Student: The target is an ANTAR domain-containing protein from an unclassified Mycobacterium, possibly just one domain of it: MIATAHPRPVWPADSVVWQATGIIMNRFDLDTEQALDVLRRMSQRCKRPMWQVAEEVVRHNDPVRAFQRLEEDGLNPD

The starting binder is an antibody Fv: VH: EVQLVESGGGLVQPGGSLRLSCAASGFTISRSGSSWVRQAPGKGLEWVATIRRIGGKTYYLDSVKGRFTISRDSSKNTLYLQMNSLRAEDTAVYYCAPGTVVPRYYWGQGTLVTVSS VL: DIQMTQSPSSLSASVGDRVTITCKASQNIYLAVAWYQQKPGKAPKTLIYLASLLQTGVPSRFSGSGSGTDFTLTISSLQPEDFATYFCLQQRKYPYTFGQGTKVEIK

The predicted pose of the binder on its target:
């Protein structure tokens, strides 16, 4: 299998959003549209692009922990 | 356009049984998990049971385990709560909450269950 | 089981006042808290989920904050329609548990 090589960090923006959506769907027992809406609202709250929020959700495998981390960063920016 | 209608409540003697129904319209109830929440007269809210979307895994308040069964019928777009061996402390208004408290769904209006001699 | 303790149990405030309601969890629940409003004779409705996310259609005078074990619901300028009982709910672990409620009365 040929590995994909491109300049993006770990995940393509679309791919990481899909993965985060799946994690949110499982954690909160939602369908795809509902989970995307949660991700969008987290993005609006944290003032970060959806792909950054999605990266945190994937990194933690947990939207609750990811959101807590993003909120803490917003309250105490480096 | 989205509606949830609970039914099946009523007066029942201790040890009796009731089956609560929550009929959904305007959305498909099986596209998310669903819960029952109850409220005794003049009291606070108490989570009772949840059925998960995928796999249908169920979770119950300890005091109702073995007596209550949450289920759904996708063909009828309806959530159920089978309540057996009812006790006086089960007296409450029972609310249907599609989703696991997540924002796109409203609670139903509730159905009263009274367990009394 | 995770216990949720709300305070105060009731309060009276005037239209325009800033009202603060708190919930304490008996263990770390991160941001897994929701807030509900219930008016007499009505079903509850969701105000806030994940500690701080505002439900669609909820006025911006409502806000939620907190993390870990201490959580706050704030009404920045109390309106007559905000007379209700408010509940917090933890969603970290089954069994999900509610706080006992806070009744808000308008003077």
């Amino acid at each position: 299998m040929i590995a994909t090589a491109h300049p993006r960090p770990v995940w393509p923006a679309d791919s990481v959003v899909w993965q985060a959506t799946g994690i949110i769907m499982n954690r909160f027992d939602l369908d795809t549209e509902q989970a995307l809406d949660v991700l969008r609202r987290m993005s609006q709250r944290c003032k970060r692009p959806m792909w950054q929020v999605a990266e945190e959700v994937v990194r933690h495998n947990d939207p609750v922990r990811a959101f807590q981390r993003l909120e803490e960063d917003g309250l105490n920016p480096d | 356009e989205v509606q949830l209608v609970e039914s099946g409540g009523g007066l029942v003697q201790p040890g009796g049984s009731l089956r609560l129904s929550c009929a959904a319209s305007g959305f498909t109830i099986s596209r998310s998990g669903s819960s029952w929440v109850r409220q005794a007269p003049g009291k606070g809210l108490e989570w009772v049971a949840t059925i998960r979307r995928i796999g249908g895994k169920t979770y119950y308040l300890d005091s109702v385990k073995g007596r209550f069964t949450i289920s759904r019928d996708s063909s009828k777009n309806t959530l159920y709560l089978q309540m057996n061996s009812l006790r006086a402390e089960d007296t409450a208004v029972y609310y249907c909450a599609p989703g696991t408290v997540v924002p796109r769904y409203y609670w139903g209006q509730g159905t009263l269950v009274t367990v009394s001699s | 089981d995770i216990q949720m303790t709300q305070s105060p149990s009731s309060l009276s405030a005037s239209v325009g006042d800033r009202v603060t309601i708190t919930c304490k969890a008996s263990q770390n629940i991160y941001l897994a808290v929701a807030w509900y409003q219930q008016k007499p004779g009505k079903a509850p409705k969701t105000l806030i989920y994940l500690a701080s996310l505002l439900q669609t259609g909820v006025p911006s005078r409502f806000s939620g904050s907190g993390s870990g074990t201490d959580f706050t619901l704030t009404i920045s300028s109390l309106q007559p329609e905000d007379f209700a009982t408010y509940f917090c709910l933890q969603q970290r672990k089954y069994p999900y548990t509610f706080g006992q409620g806070t009744k808000v009365e308008i003077k």

Where do they meet?

Tutor: Every structure and binding effect discussed here is computed, not measured. Numbering runs sequentially along each chain, and binder residues are marked VH or VL. The VH loops grip a target loop made of Asp29, Leu30 and Asp31. VL lies against the neighbouring helices, where Phe28, Met42, Val64 and Phe67 offer a hydrophobic surface bordered by Arg27, Arg41, Arg45 and Arg65.

Student: The first step combines VH G33S with VL L31Y. How does it fare?

Tutor: It comes out behind the starting design in the prediction. VH Gly33, in CDR-H1, hydrogen-bonds to target Asp29 through its backbone, and VL Leu31, in CDR-L1, rests against target Phe67 and Gln68. Either larger side chain might crowd its site, but the variant has no reliable pose to show which. The start remains the baseline.

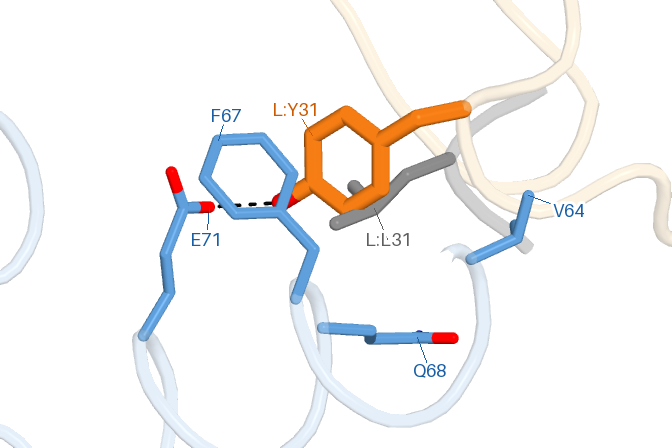
VL L31Y beside target Val64, Phe67, Gln68 and Glu71, with the old side chain gray, the new one orange and target residues blue. The close-ups each come from a single predicted structure, whose polar contacts are dashed; the description keeps to bonds found in a majority of the models.

Student: What about VH R31N/G33Y, both in CDR-H1?

Tutor: The prediction puts it about level, so the baseline stays. VH Arg31 has a salt bridge and a backbone hydrogen bond with target Asp31. Neither the asparagine nor the tyrosine keeps a steady contact, so the bonds from VH Gly33 go too. The contacts don't explain why this costs so little, but glycine is apparently not essential there.

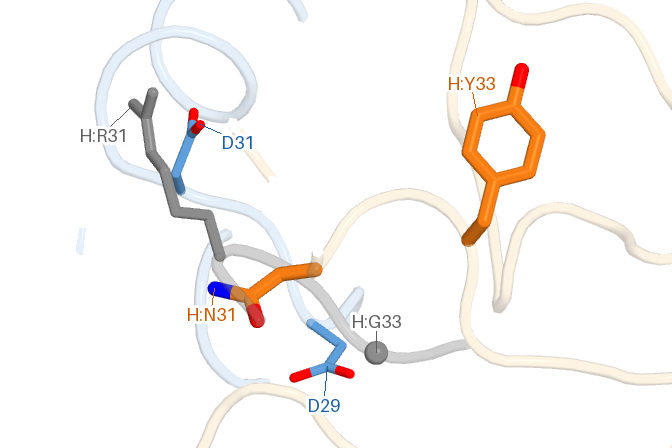
VH R31N/G33Y with target Asp29 and Asp31.

Student: And VL L31F/Y96M?

Tutor: That comes out behind in the prediction and is dropped. No dependable pose emerges. VL Tyr96, in CDR-L3, only grazes target Arg27, whereas VL Leu31 is packed against the helix carrying Phe67. Both variants with a ring at VL 31 lose their pose, which suggests a poor fit, though each has a second substitution.

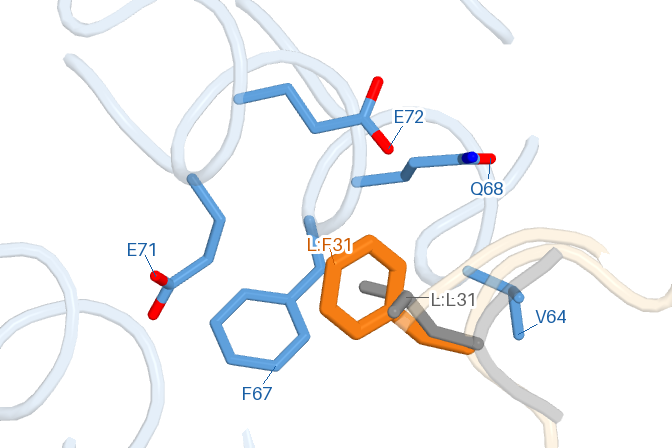
VL L31F with target Val64, Phe67, Gln68, Glu71 and Glu72.

Student: How does VH R31S/R104P do?

Tutor: There is no real change in the prediction, and the baseline stands. VH Ser31 gives up the salt bridge to target Asp31 but retains the backbone bond, which needs no particular side chain. VH 104, in CDR-H3, has no steady contact as arginine or proline. Elsewhere, VH Arg53 gains packing on target Asp29, while VH Arg52 and Thr100 each lose a hydrogen bond. Again that salt bridge looks dispensable.

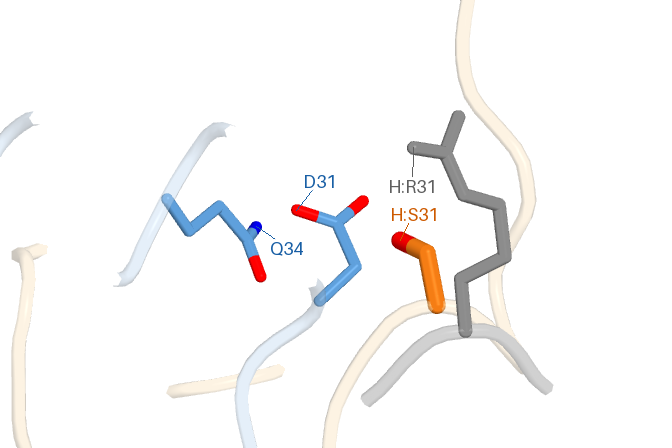
VH R31S with target Asp31 and Gln34.

Student: Next is VH G33N with VL Q91W.

Tutor: In the prediction it falls behind, so neither is kept. VL Gln91, in CDR-L3, offers a backbone hydrogen bond to target Arg27, much as VH Gly33 does to Asp29. The variant's pose is too uncertain to read. Since even tyrosine is tolerated at VH 33, the bulky tryptophan is the likelier problem, perhaps displacing that backbone.

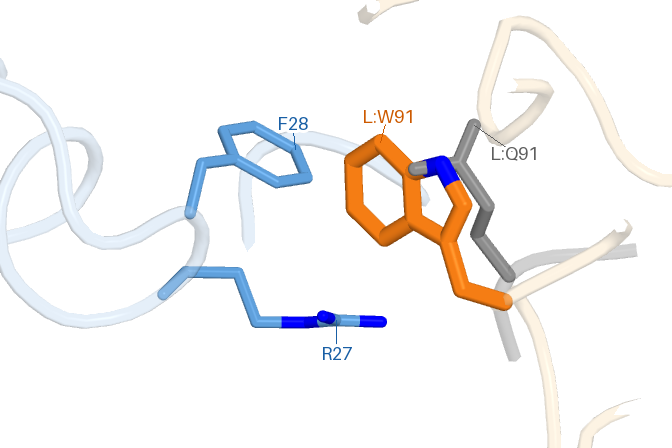
VL Q91W with target Arg27 and Phe28.

Student: What happens with VL L53K/L54T, in CDR-L2?

Tutor: This pair also comes out behind in the prediction, leaving the baseline unchanged. VL Leu53 nestles among target Arg41, Met42, Arg45 and Phe67, and the backbone of VL Leu54 bonds to Arg41. The variant finds no convincing pose. Lysine would put a positive charge on a hydrophobic patch between two arginines, a plausible cause, although the threonine may contribute.

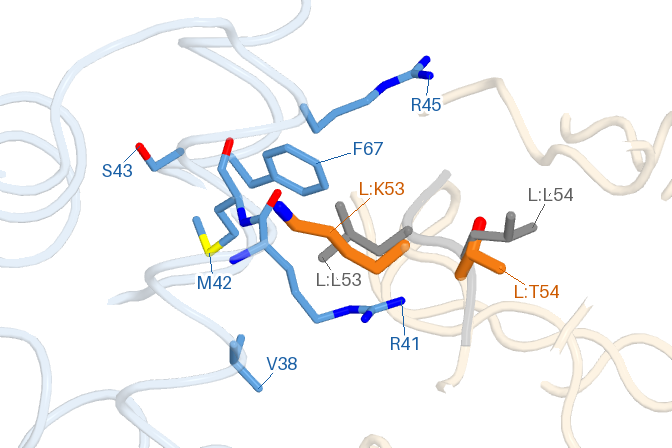
VL L53K/L54T laid onto the baseline's pose, with target Val38, Arg41, Met42, Ser43, Arg45 and Phe67.

Student: And VL L54W/T56S, in the same loop?

Tutor: It finishes about even in the prediction and isn't adopted. VL Trp54 preserves the backbone bond to target Arg41, so this position seems to accept a much larger side chain. VL Ser56 only brushes Arg41, where threonine makes a hydrogen bond. VL Tyr49 loses its bond to Arg41 as well, and VH Arg52 and VL Tyr30 each shed a contact, with little apparent cost.

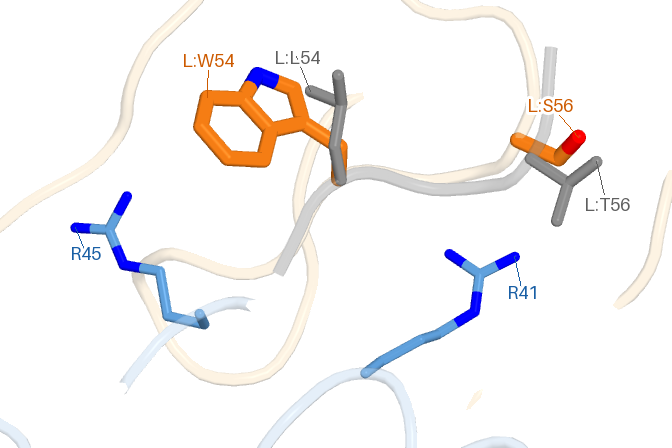
VL L54W/T56S with target Arg41 and Arg45.

Student: What of VH R104H with VL L31K?

Tutor: That comes out far ahead in the prediction and becomes the baseline. VL Lys31 keeps leucine's packing on target Phe67 and Gln68, adds Val64, and forms a salt bridge with Glu71. Lysine suits such a spot because its slender carbon chain can lie along hydrophobic surface while its charged tip reaches an acid. VH His104 hydrogen-bonds to target Asp37, where arginine had no steady partner, and VH Arg31 now touches target Gln34. Both substitutions add contacts, so they share the credit.

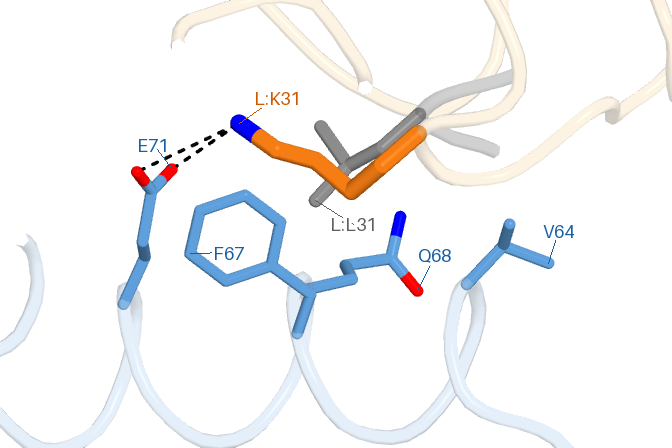
VL L31K with target Val64, Phe67, Gln68 and Glu71.

Student: From there, how does VH S32D/R52S compare?

Tutor: The prediction leaves it far behind, and it is discarded. In this baseline VH Arg52, in CDR-H2, hydrogen-bonds to the backbone of target Asn26 and forms a salt bridge with Asp29. Serine hardly reaches Asp29. VH Asp32 gains a hydrogen bond to target Gln34, which the original serine only skims, but sits near the like charge of target Asp31. VH Arg53 also stops packing on Asp31. Removing a positive charge and adding a negative one probably both suit this acidic loop poorly.

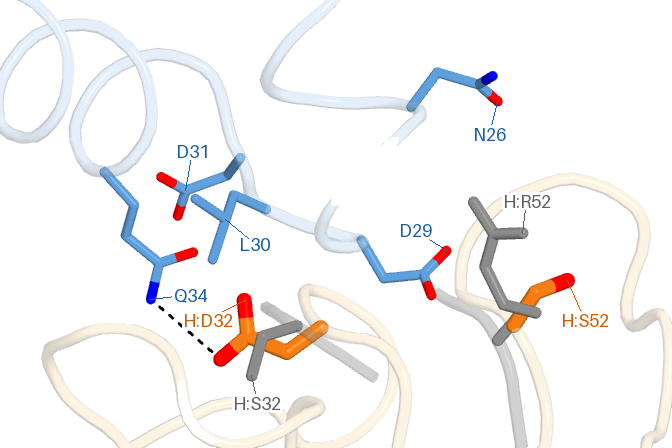
VH S32D/R52S with target Asn26, Asp29, Leu30, Asp31 and Gln34.

Student: And VH I51V with VL Y96I?

Tutor: Predicted binding is essentially unchanged, so the baseline holds. VH 51, in CDR-H2, makes only glancing contact with target Asp29 as either residue. VL Ile96 loses tyrosine's faint touch on target Arg27, and VH Arg31 loses some packing. Both positions seem peripheral, which also points toward the phenylalanine as the trouble in VL L31F/Y96M.

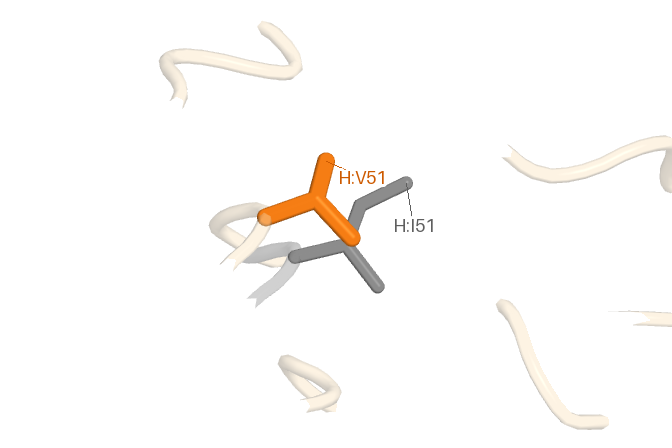
VH I51V, with no target residue close enough to be drawn.

Student: What about VH S32H with VL K31L?

Tutor: It comes out far behind in the prediction and is set aside. Restoring VL Leu31 keeps the packing on target Phe67 and Gln68 but forfeits Val64 and the Glu71 salt bridge. VH His32 bonds to target Gln34, and VL Ser52 to Arg45, while VH Arg31 loses packing and a salt bridge with target Glu33. VH His104 is still present, which supports a real role for the lysine. Still, both replacements of VH Ser32 occur in large losses, so the histidine there may matter too.

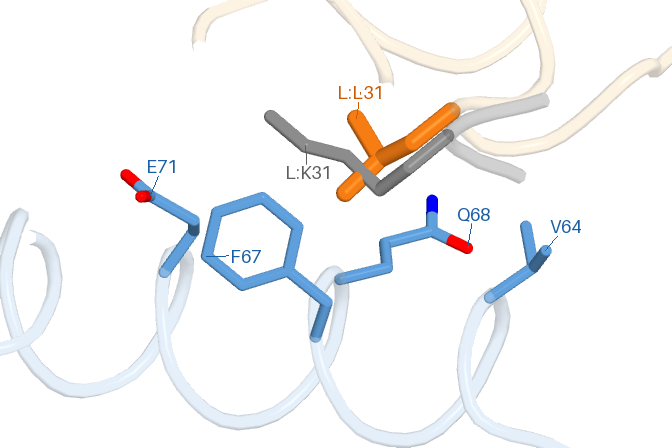
VL K31L with target Val64, Phe67, Gln68 and Glu71.

Student: Then VL Y30G/K31W, side by side in CDR-L1?

Tutor: Far behind in the prediction, with no trustworthy pose, so the baseline stays. Glycine removes the ring that VL Tyr30 lays over target Val64 and Arg65, and loosens the backbone. Tryptophan cannot replace the lysine's salt bridge to target Glu71. Either could disrupt the loop's hold on this helix.

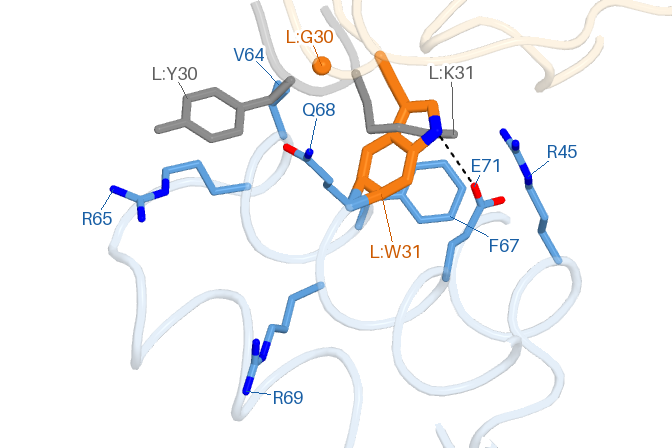
VL Y30G/K31W with target Arg45, Val64, Arg65, Phe67, Gln68, Arg69 and Glu71.

Student: How about VL V33L/R92Y?

Tutor: This one comes out ahead in the prediction and takes over as the baseline. VL Arg92, in CDR-L3, has a salt bridge with target Asp62 but lies close to the positive Arg27. Tyrosine gives up the bridge, removes that repulsion, packs on target Val64 and bonds to Arg27 through its backbone. That trade is the likely explanation. VL 33, in CDR-L1, has no steady target contact before or after, though it could help indirectly.

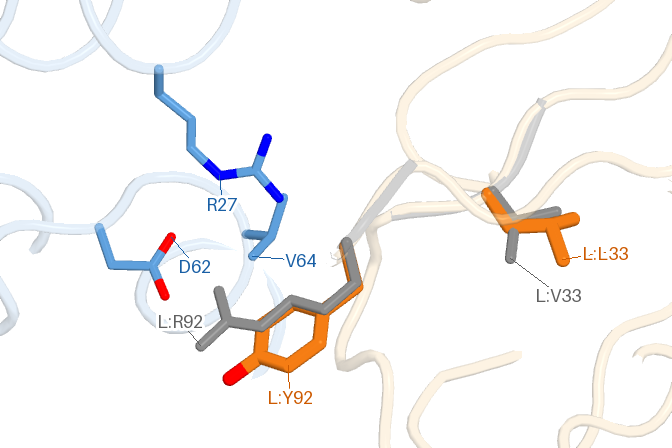
VL V33L/R92Y with target Arg27, Asp62 and Val64.

Student: And VL L53I/Q91D?

Tutor: The prediction puts it ahead, and both are carried forward. VL Ile53 touches the same target residues as leucine: Arg41, Met42, Arg45 and Phe67. VL Asp91 keeps the backbone bond to target Arg27. VH Arg31 and Pro103 lose some packing, and VH Arg52 loses its salt bridge, so the contacts don't account for the gain. Isoleucine may fit more snugly, or aspartate may suit the positive charge nearby.

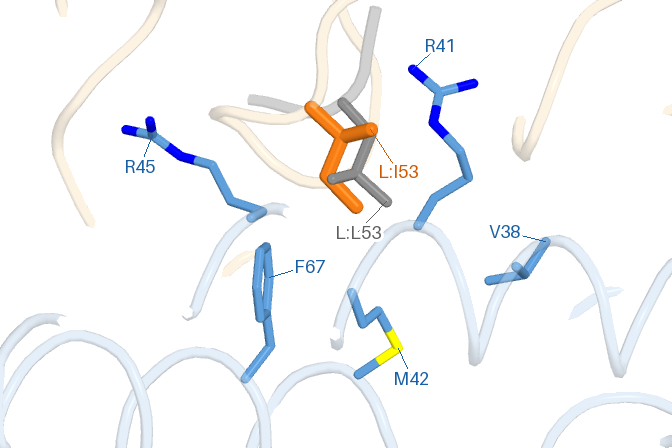
VL L53I with target Val38, Arg41, Met42, Arg45 and Phe67.

Student: What does VL Y30D/Q55W do?

Tutor: It comes out far behind in the prediction, and neither is kept. VL Asp30 gains a salt bridge with target Arg65 and touches Gln68, but loses tyrosine's cover over Val64 and approaches the negative Asp62. VL Trp55, in CDR-L2, loses glutamine's slight contact with target Arg41. VL Lys31 also slips off Val64, and VL Leu54 and Ser67 lose hydrogen bonds. The new salt bridge seems poor compensation, though the tryptophan may share responsibility.

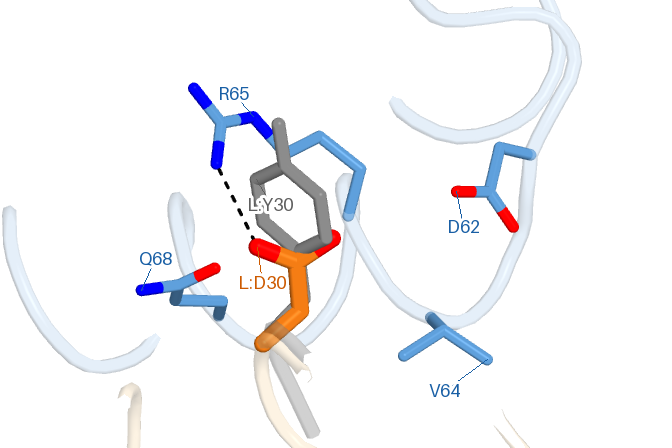
VL Y30D with target Asp62, Val64, Arg65 and Gln68.

Student: Which design is best overall?

Tutor: The one carrying VH R104H and VL L31K/V33L/L53I/Q91D/R92Y. It comes out far ahead of the start in the prediction, with a confidently modelled interface: VH: EVQLVESGGGLVQPGGSLRLSCAASGFTISRSGSSWVRQAPGKGLEWVATIRRIGGKTYYLDSVKGRFTISRDSSKNTLYLQMNSLRAEDTAVYYCAPGTVVPHYYWGQGTLVTVSS VL: DIQMTQSPSSLSASVGDRVTITCKASQNIYKALAWYQQKPGKAPKTLIYLASILQTGVPSRFSGSGSGTDFTLTISSLQPEDFATYFCLQDYKYPYTFGQGTKVEIK

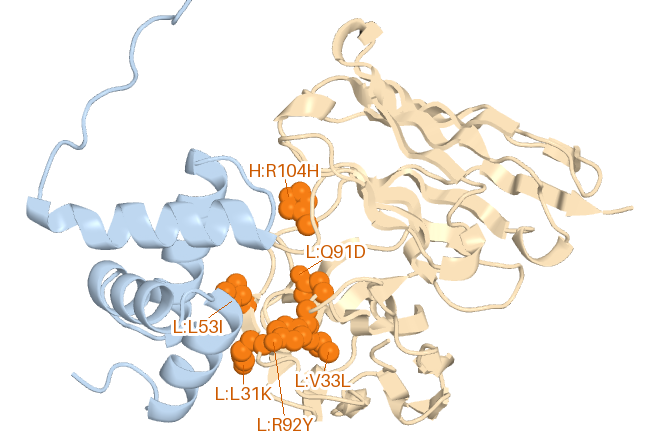
The whole final complex, with the target pale blue, the binder pale orange and side chains that differ from the start as orange spheres.

Student: So what does this target want from a binder?

Tutor: The predictions favor covering its hydrophobic surface while matching the charges around it. Target Val64 is covered by VL Tyr30, Ala32 and Tyr92, and the long, positive VL Lys31 runs past Phe67 to Glu71. Branched hydrophobic side chains, VL Leu50 and Ile53, suit the patch around target Met42 and Phe67. VL 54 and 91 bond through their backbones to target Arg41 and Arg27. At the acidic loop, the predictions favor keeping VH Arg52 and Arg53, with a small, neutral VH 32. VH His104 arrives with the large gain, but its bond to target Asp37 is not among the final contacts.

They disfavor rings at VL 31, tryptophan at VL 91, losing the ring at VL 30, and like charges facing each other at VL 53, VL 92 or VH 32. Every substitution comes paired with another, so each of these preferences is an inference.